Tuning a minibinder against a winged helix-turn-helix domain

The target, from a Thermogemmatispora winged helix-turn-helix domain-containing protein: MDEAQSSRILLRSDLSFDPALAILQRQDKTILLTAREAAVLRALLQSPRCWHSADALASRLKRRWPHINAHSIEQIIVGLRRKLGESGKHPTILLSRYGFGYGIFPQGPKAG

The starting binder, 91 residues long: SLSAAETAEQFVILLRLQGISKKDAEEIVRLYFEGRGSPKALKEAAKALKKSKAFAGESEEDLEDTFLLALEKAAKGLYVFTEKQLREAAQ

Predicted structure:
């Protein structure tokens, strides 16, 4: 079994995520995600282009982190946006929709 | 699998790429290995990580988890660095 990572996920033309290593490659930078940031991003990517409530994300992480809650998810999303190089005002791939939660919307090299 | 020394070196590089100084990255890794990976050593390493700008906003518990998971991957030799990243980390 090849343990080298060939499963990097392109999120933006200059940004990829390696879920096994919990790193983002942003241009020429390697950015280490925290364990919880990586877990949330992996959870979003299991069903991309879908809305995940903070409660649903928290529920999926509670096995590892029993005290995690929706507020924790909101804080993790803030950290993720910063590491993705996105602003909360004009995000392009990690989006929020009031009443529905958060979604990840990967873009391809041209149109996503 | 990498030796302990090789693992430590890979982990120092990873931390350097987060913007942590060479001196601080080496100290963080040394705290963990000098404590032989004990829970106390892990807590000390996480506290040291939290002093860096890159991780200052993170809880110590999340940093302990982050440290162990990244160390495991480093021990398996799973991180790949470009020549540019290696030169950056060596400075």
């Amino acid at each position: 079994m090849d343990e080298a990572q060939s499963s990097r996920i392109l999120l933006r033309s200059d940004l990829s995520f390696d879920p096994a290593l919990a790193i983002l490659q942003r241009q020429d930078k390697t950015i280490l995600l925290t364990a919880r940031e990586a877990a949330v991003l992996r959870a979003l990517l299991q069903s991309p282009r879908c809305w995940h409530s903070a409660d649903a994300l928290a529920s999926r992480l509670k096995r590892r982190w029993p005290h995690i809650n929706a507020h924790s998810i909101e804080q993790i999303i803030v950290g993720l946006r910063r590491k993705l190089g996105e602003s909360g005002k004009h995000p392009t791939i990690l989006l929020s929709r009031y009443g529905f939660g958060y979604g990840i919307f990967p873009q391809g090299p041209k149109a996503g | 699998s990498l030796s302990a020394a090789e693992t430590a070196e890979q982990f120092v590089i990873l931390l350097r790429l987060q913007g942590i100084s060479k001196k601080d990255a080496e100290e963080i890794v040394r705290l963990y290995f000098e404590g032989r990976g004990s829970p106390k050593a892990l807590k000390e390493a996480a506290k040291a990580l939290k002093k860096s700008k890159a991780f200052a906003g993170e809880s110590e518990e999340d940093l302990e988890d982050t440290f162990l998971l990244a160390l495991e991957k480093a021990a398996k030799g799973l991180y790949v660095f470009t020549e540019k990243q290696l030169r950056e980390a060596a400075q």

The site runs from the target's Ala20 to Glu37, with Arg64 and Trp65 alongside. The binder meets it with helix 1, helix 4, helix 5 and nearby loops. All structures and outcomes here are model predictions, so experiments could show different effects on binding. Changes are always to the binder, and each step is built on and compared with the best design so far.

The first step is L14K/E58F. Leu14 in helix 1 packs on the target's Leu32, while loop residue Glu58 lies against target Thr34, near the like charge of Glu37. The variant scores far below the start and has no reliable docked position. Putting a charge on a hydrophobic contact is a plausible cause, though the bulky Phe may contribute.

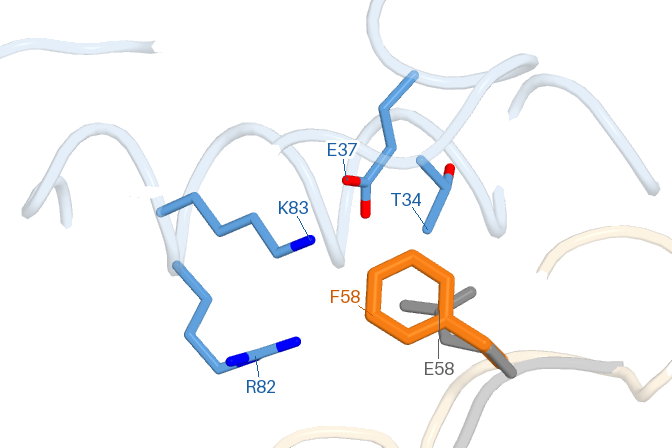
E58F, overlaid on the earlier pose near target Thr34, Glu37, Arg82 and Lys83, with the old side chain gray, the new one orange and the target blue. In every panel, a dashed line is a polar contact in that particular model; the description keeps to bonds found in a majority of the models.

Next is S59T/L69W. Loop residue Ser59 grazes target Arg36, and Leu69 in helix 4 grazes target Ala35. This scores below the start. Thr59 makes no lasting contact, and Trp69 reaches target Ala20, Leu21 and Ala22, but the binder's Asp62 and Thr66 lose packing on target Thr34 and Leu32, respectively. The large ring may be levering the helix out of place.

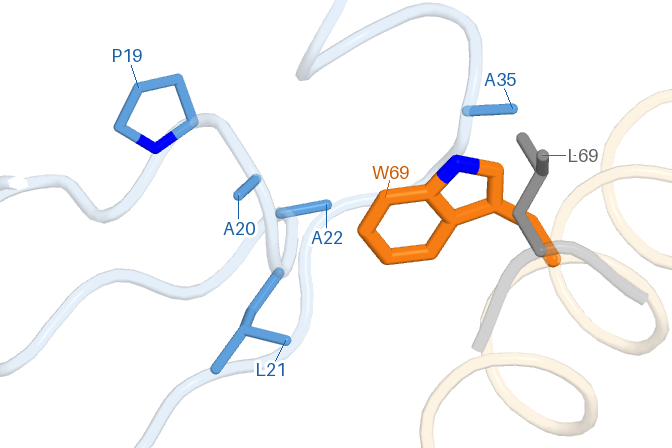
L69W beside target Ala20, Leu21, Ala22 and Ala35.

E27R/S52T alters a helix 2 residue and a loop residue, neither in steady contact with the target. It scores above the start and becomes the best design so far. The new side chains make no steady contact either, and binder Ala70 stops packing on target Leu32, so the contacts don't explain the gain.

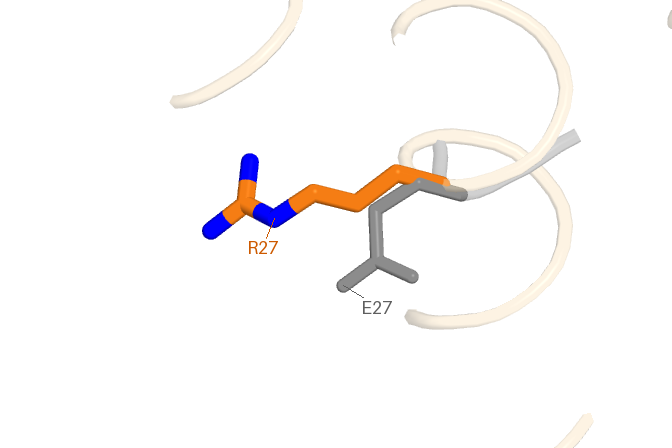
E27R, with no target residue close enough to draw.

In L17F/Y79L, Leu17 of helix 1 only brushes target Thr30, while Tyr79, in a loop, rests on target Leu21. The result falls far below the best design so far, with no dependable pose. Phe may crowd the interface, or Leu may cover less than the tyrosine ring did.

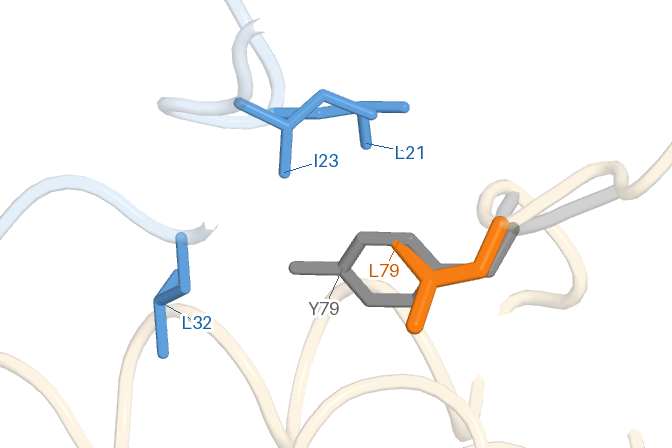
Y79L near target Leu21, Ile23 and Leu32.

L14V/L17Q replaces the leucines that pack on target Leu32 and brush Thr30. Again the score is far below, and the model cannot place the binder with confidence. One side chain gets shorter and the other polar, which probably weakens the hydrophobic face of helix 1.

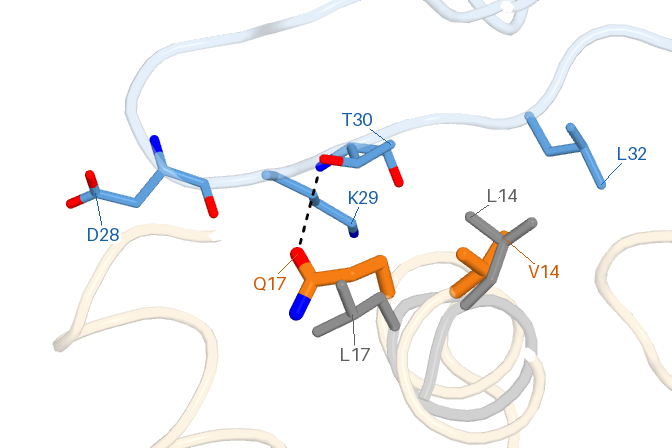
L14V and L17Q near target Asp28, Lys29, Thr30 and Leu32.

Then comes Q18E/F55M. Gln18 in helix 1 hydrogen-bonds to the target backbone at Thr30 and Leu32 and packs on Ile31 and Leu32. Loop residue Phe55 lightly touches target Leu32 and Lys83. The pair scores far below, with no convincing complex. Glutamine can both donate and accept hydrogen bonds, whereas charged glutamate only accepts, so it may fail to pair with that backbone.

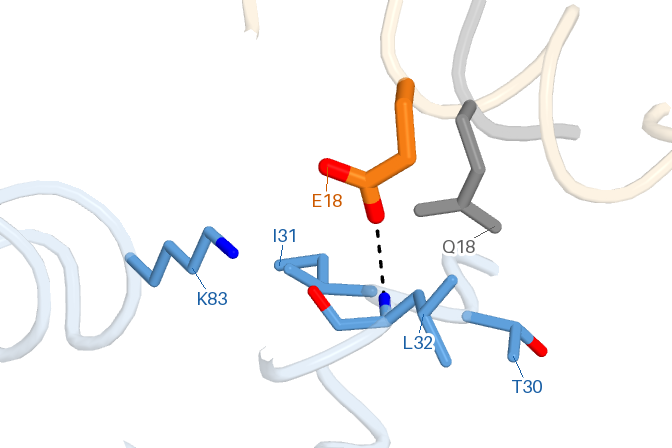
Q18E near target Thr30, Ile31, Leu32 and Lys83.

A4E/Q85E changes Ala4, which sits in helix 1 off the interface, and Gln85 in helix 5, which hydrogen-bonds to target Thr30. It scores above the best design so far, and both changes are kept. Glu4 makes no steady contact. Glu85 keeps the bond and adds one to the Thr30 backbone, although binder Lys84 loses its salt bridge to target Asp28. A carboxylate accepts well from both hydroxyl and backbone NH, which could explain the gain.

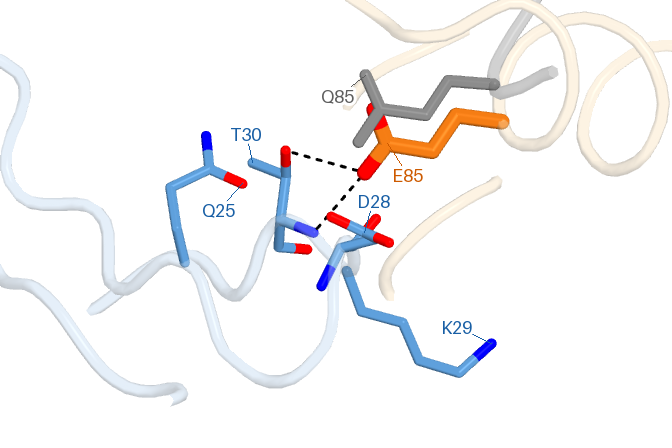
Q85E beside target Gln25, Asp28, Lys29 and Thr30.

L78I/F81P involves two loop residues: Leu78 packs on target Leu21, and Phe81 has no regular partner on the target. The variant lands far below, and its docking is uncertain. Proline may distort the loop, or the branching of Ile may fit poorly.

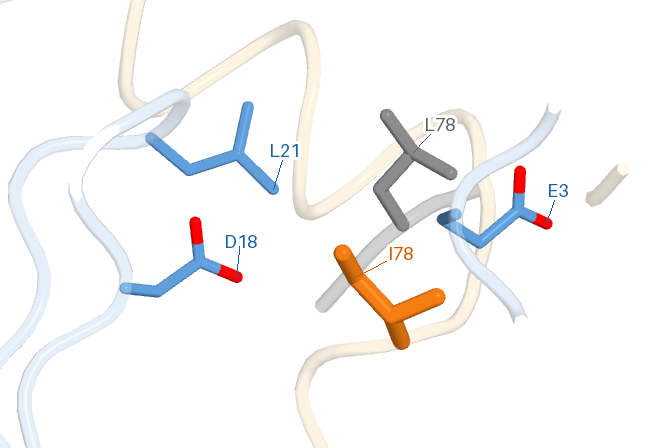
L78I near target Glu3, Asp18 and Leu21.

Q18E/Y79I alters both the glutamine bonded to the target backbone and the ring on target Leu21. This scores far below too, without a trustworthy pose. Q18E has now fared badly with different partners, which strengthens the suspicion, but Ile79 could also be responsible.

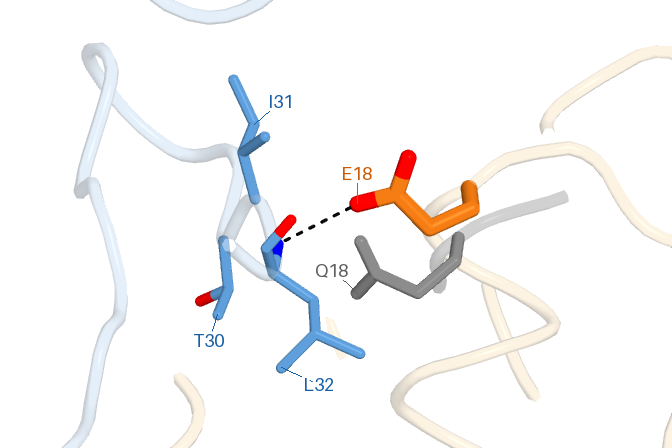
Q18E beside target Thr30, Ile31 and Leu32.

In S59Q/T66H, Ser59 skims target Arg36, while Thr66 in helix 4 packs on target Leu32 and Thr34 and hydrogen-bonds to the Ala35 backbone. The score drops far below, and no clear binding mode emerges. Histidine is probably too big for a spot this close to the target's main chain.

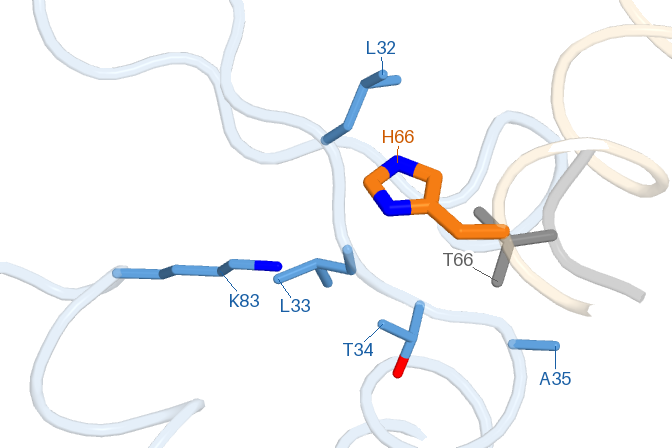
T66H near target Leu32, Leu33, Thr34, Ala35 and Lys83.

S59Q/K76Y repeats the change near target Arg36 and replaces Lys76, a helix 4 residue with no steady target contact. It scores about level with the best design so far and is not kept. Gln59 still only skims Arg36, and Tyr76 finds no partner. Since Gln59 is tolerated here, His66 is the likely culprit in the previous step.

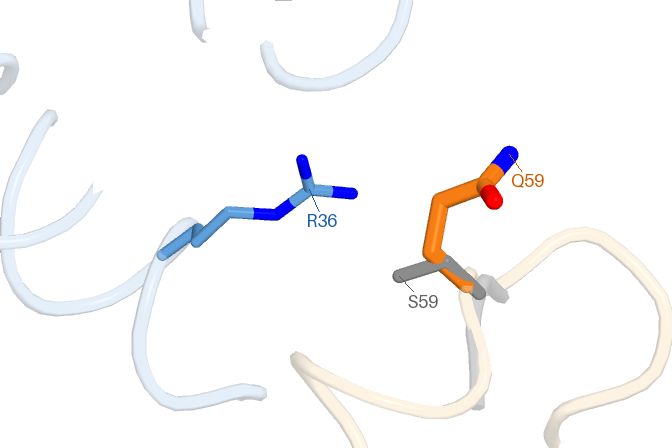
S59Q beside target Arg36.

L78V/E85Q shortens the leucine on target Leu21 and reverts the glutamate bonded to target Thr30. This one scores below. Val78 still packs on Leu21, and binder Lys84 regains its salt bridge to target Asp28, but Gln85 lacks the backbone bond. That fits a preference for Glu85, though the smaller Val may cost something as well.

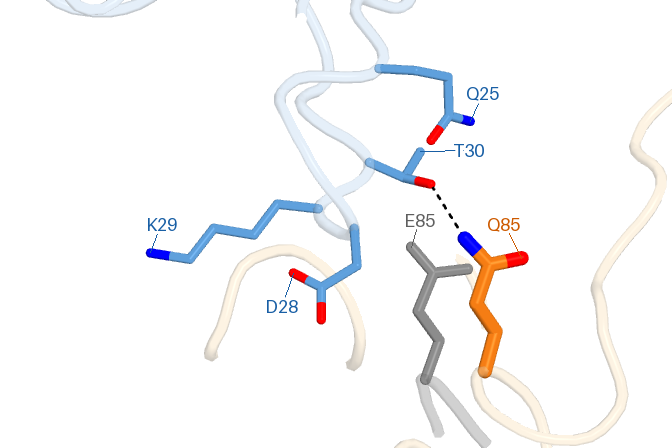
E85Q beside target Gln25, Asp28, Lys29 and Thr30.

A70N/Y79R changes Ala70 in helix 4, now without steady target contact, and the tyrosine on target Leu21. It comes in far below, with no settled pose. Arginine is likely a poor match for this hydrophobic patch, and Asn may strain the helix.

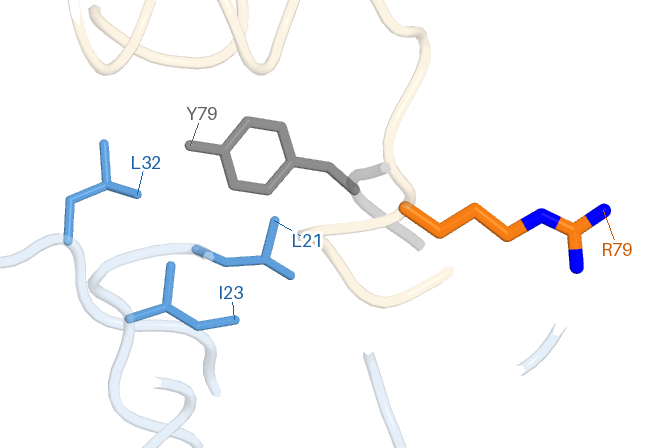
Y79R near target Leu21, Ile23 and Leu32.

E61D/T66S trims two helix 4 residues: Glu61, which forms a salt bridge with target Arg36, and Thr66, which sits on target Leu32, Thr34 and Ala35. The design scores below the best so far. Asp61 hardly reaches Arg36, and binder Asp62 takes up that salt bridge while losing its bond to the target's Ala35 backbone. Ser66 keeps its other contacts but loses Leu32. Both Glu's reach and Thr's methyl group seem useful.

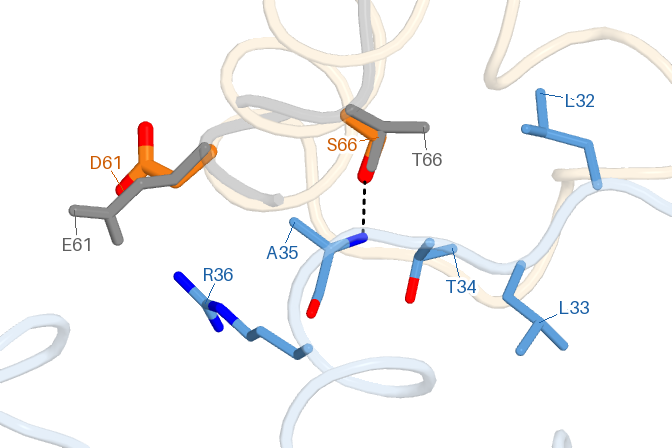
E61D and T66S beside target Leu32, Thr34, Ala35 and Arg36.

F11L/E58K replaces Phe11, which is in helix 1 without steady target contact, and Glu58, which packs on target Thr34 close to Glu37. It scores above the best design so far and takes its place. Leu11 stays off the target, while Lys58 keeps the packing and forms a salt bridge with Glu37. Binder Phe55 and Glu61 also gain packing on target Thr34 and Trp65, respectively. Turning repulsion into attraction is the likeliest reason, although Leu11 may help indirectly.

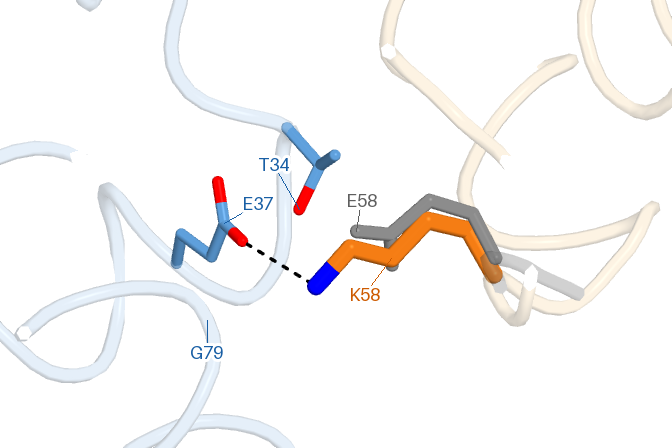
E58K beside target Thr34, Glu37 and Gly79.

K73R/Y79A changes helix 4's Lys73 and the loop's Tyr79, both packed on target Leu21. The outcome is far below the best design so far. Arg73 keeps that contact and adds packing and a backbone bond at target Ala20, and binder Lys84 pairs with target Asp28 again, but Ala79 loses touch with the target. Every Tyr79 replacement has scored far below, so losing the ring probably dominates, though it was never changed alone.

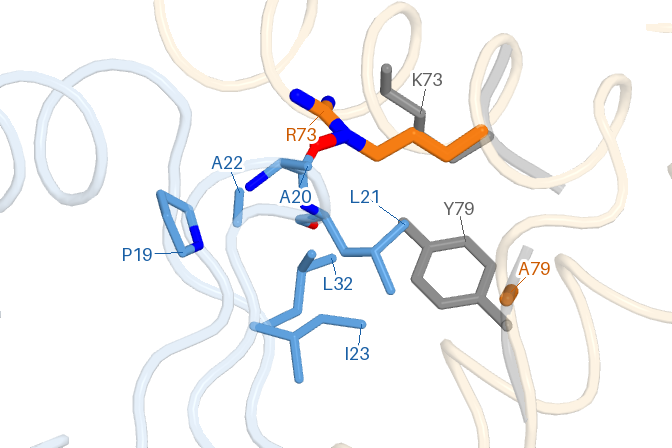
K73R and Y79A near target Ala20, Leu21, Ile23 and Leu32.

The best design overall carries A4E/F11L/E27R/S52T/E58K/Q85E and scores far above the start, with a confidently predicted interface. Its sequence: SLSEAETAEQLVILLRLQGISKKDAERIVRLYFEGRGSPKALKEAAKALKKTKAFAGKSEEDLEDTFLLALEKAAKGLYVFTEKELREAAQ

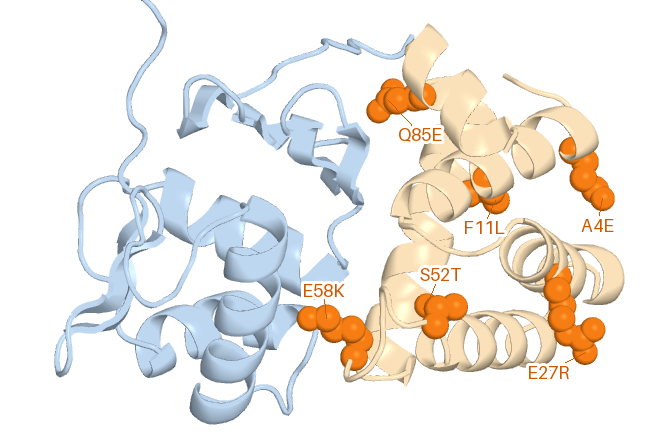
The final complex, with the target pale blue, the binder pale orange and the side chains that differ from the start as orange spheres.

For this target, the predictions favor hydrophobic cover on two leucines: binder Leu14 and Thr66 on target Leu32, and binder Tyr79, Leu78 and the stem of Lys73 on target Leu21. The exposed target backbone from Thr30 to Arg36 suits hydrogen-bonding partners, namely a neutral Gln18, a compact Thr66, and the carboxylates of Asp62 and Glu85. Charges are best matched locally, with binder Lys58 facing target Glu37, Glu61 reaching Arg36, and Asp65 meeting Arg64 and Trp65.

Since the changes came in pairs, the cautions are inferences. The predictions argue against charge at binder positions 14 and 18, bulky rings at 66 and 69, shorter side chains at 14, 61, 66 and 78, and giving up the tyrosine at 79.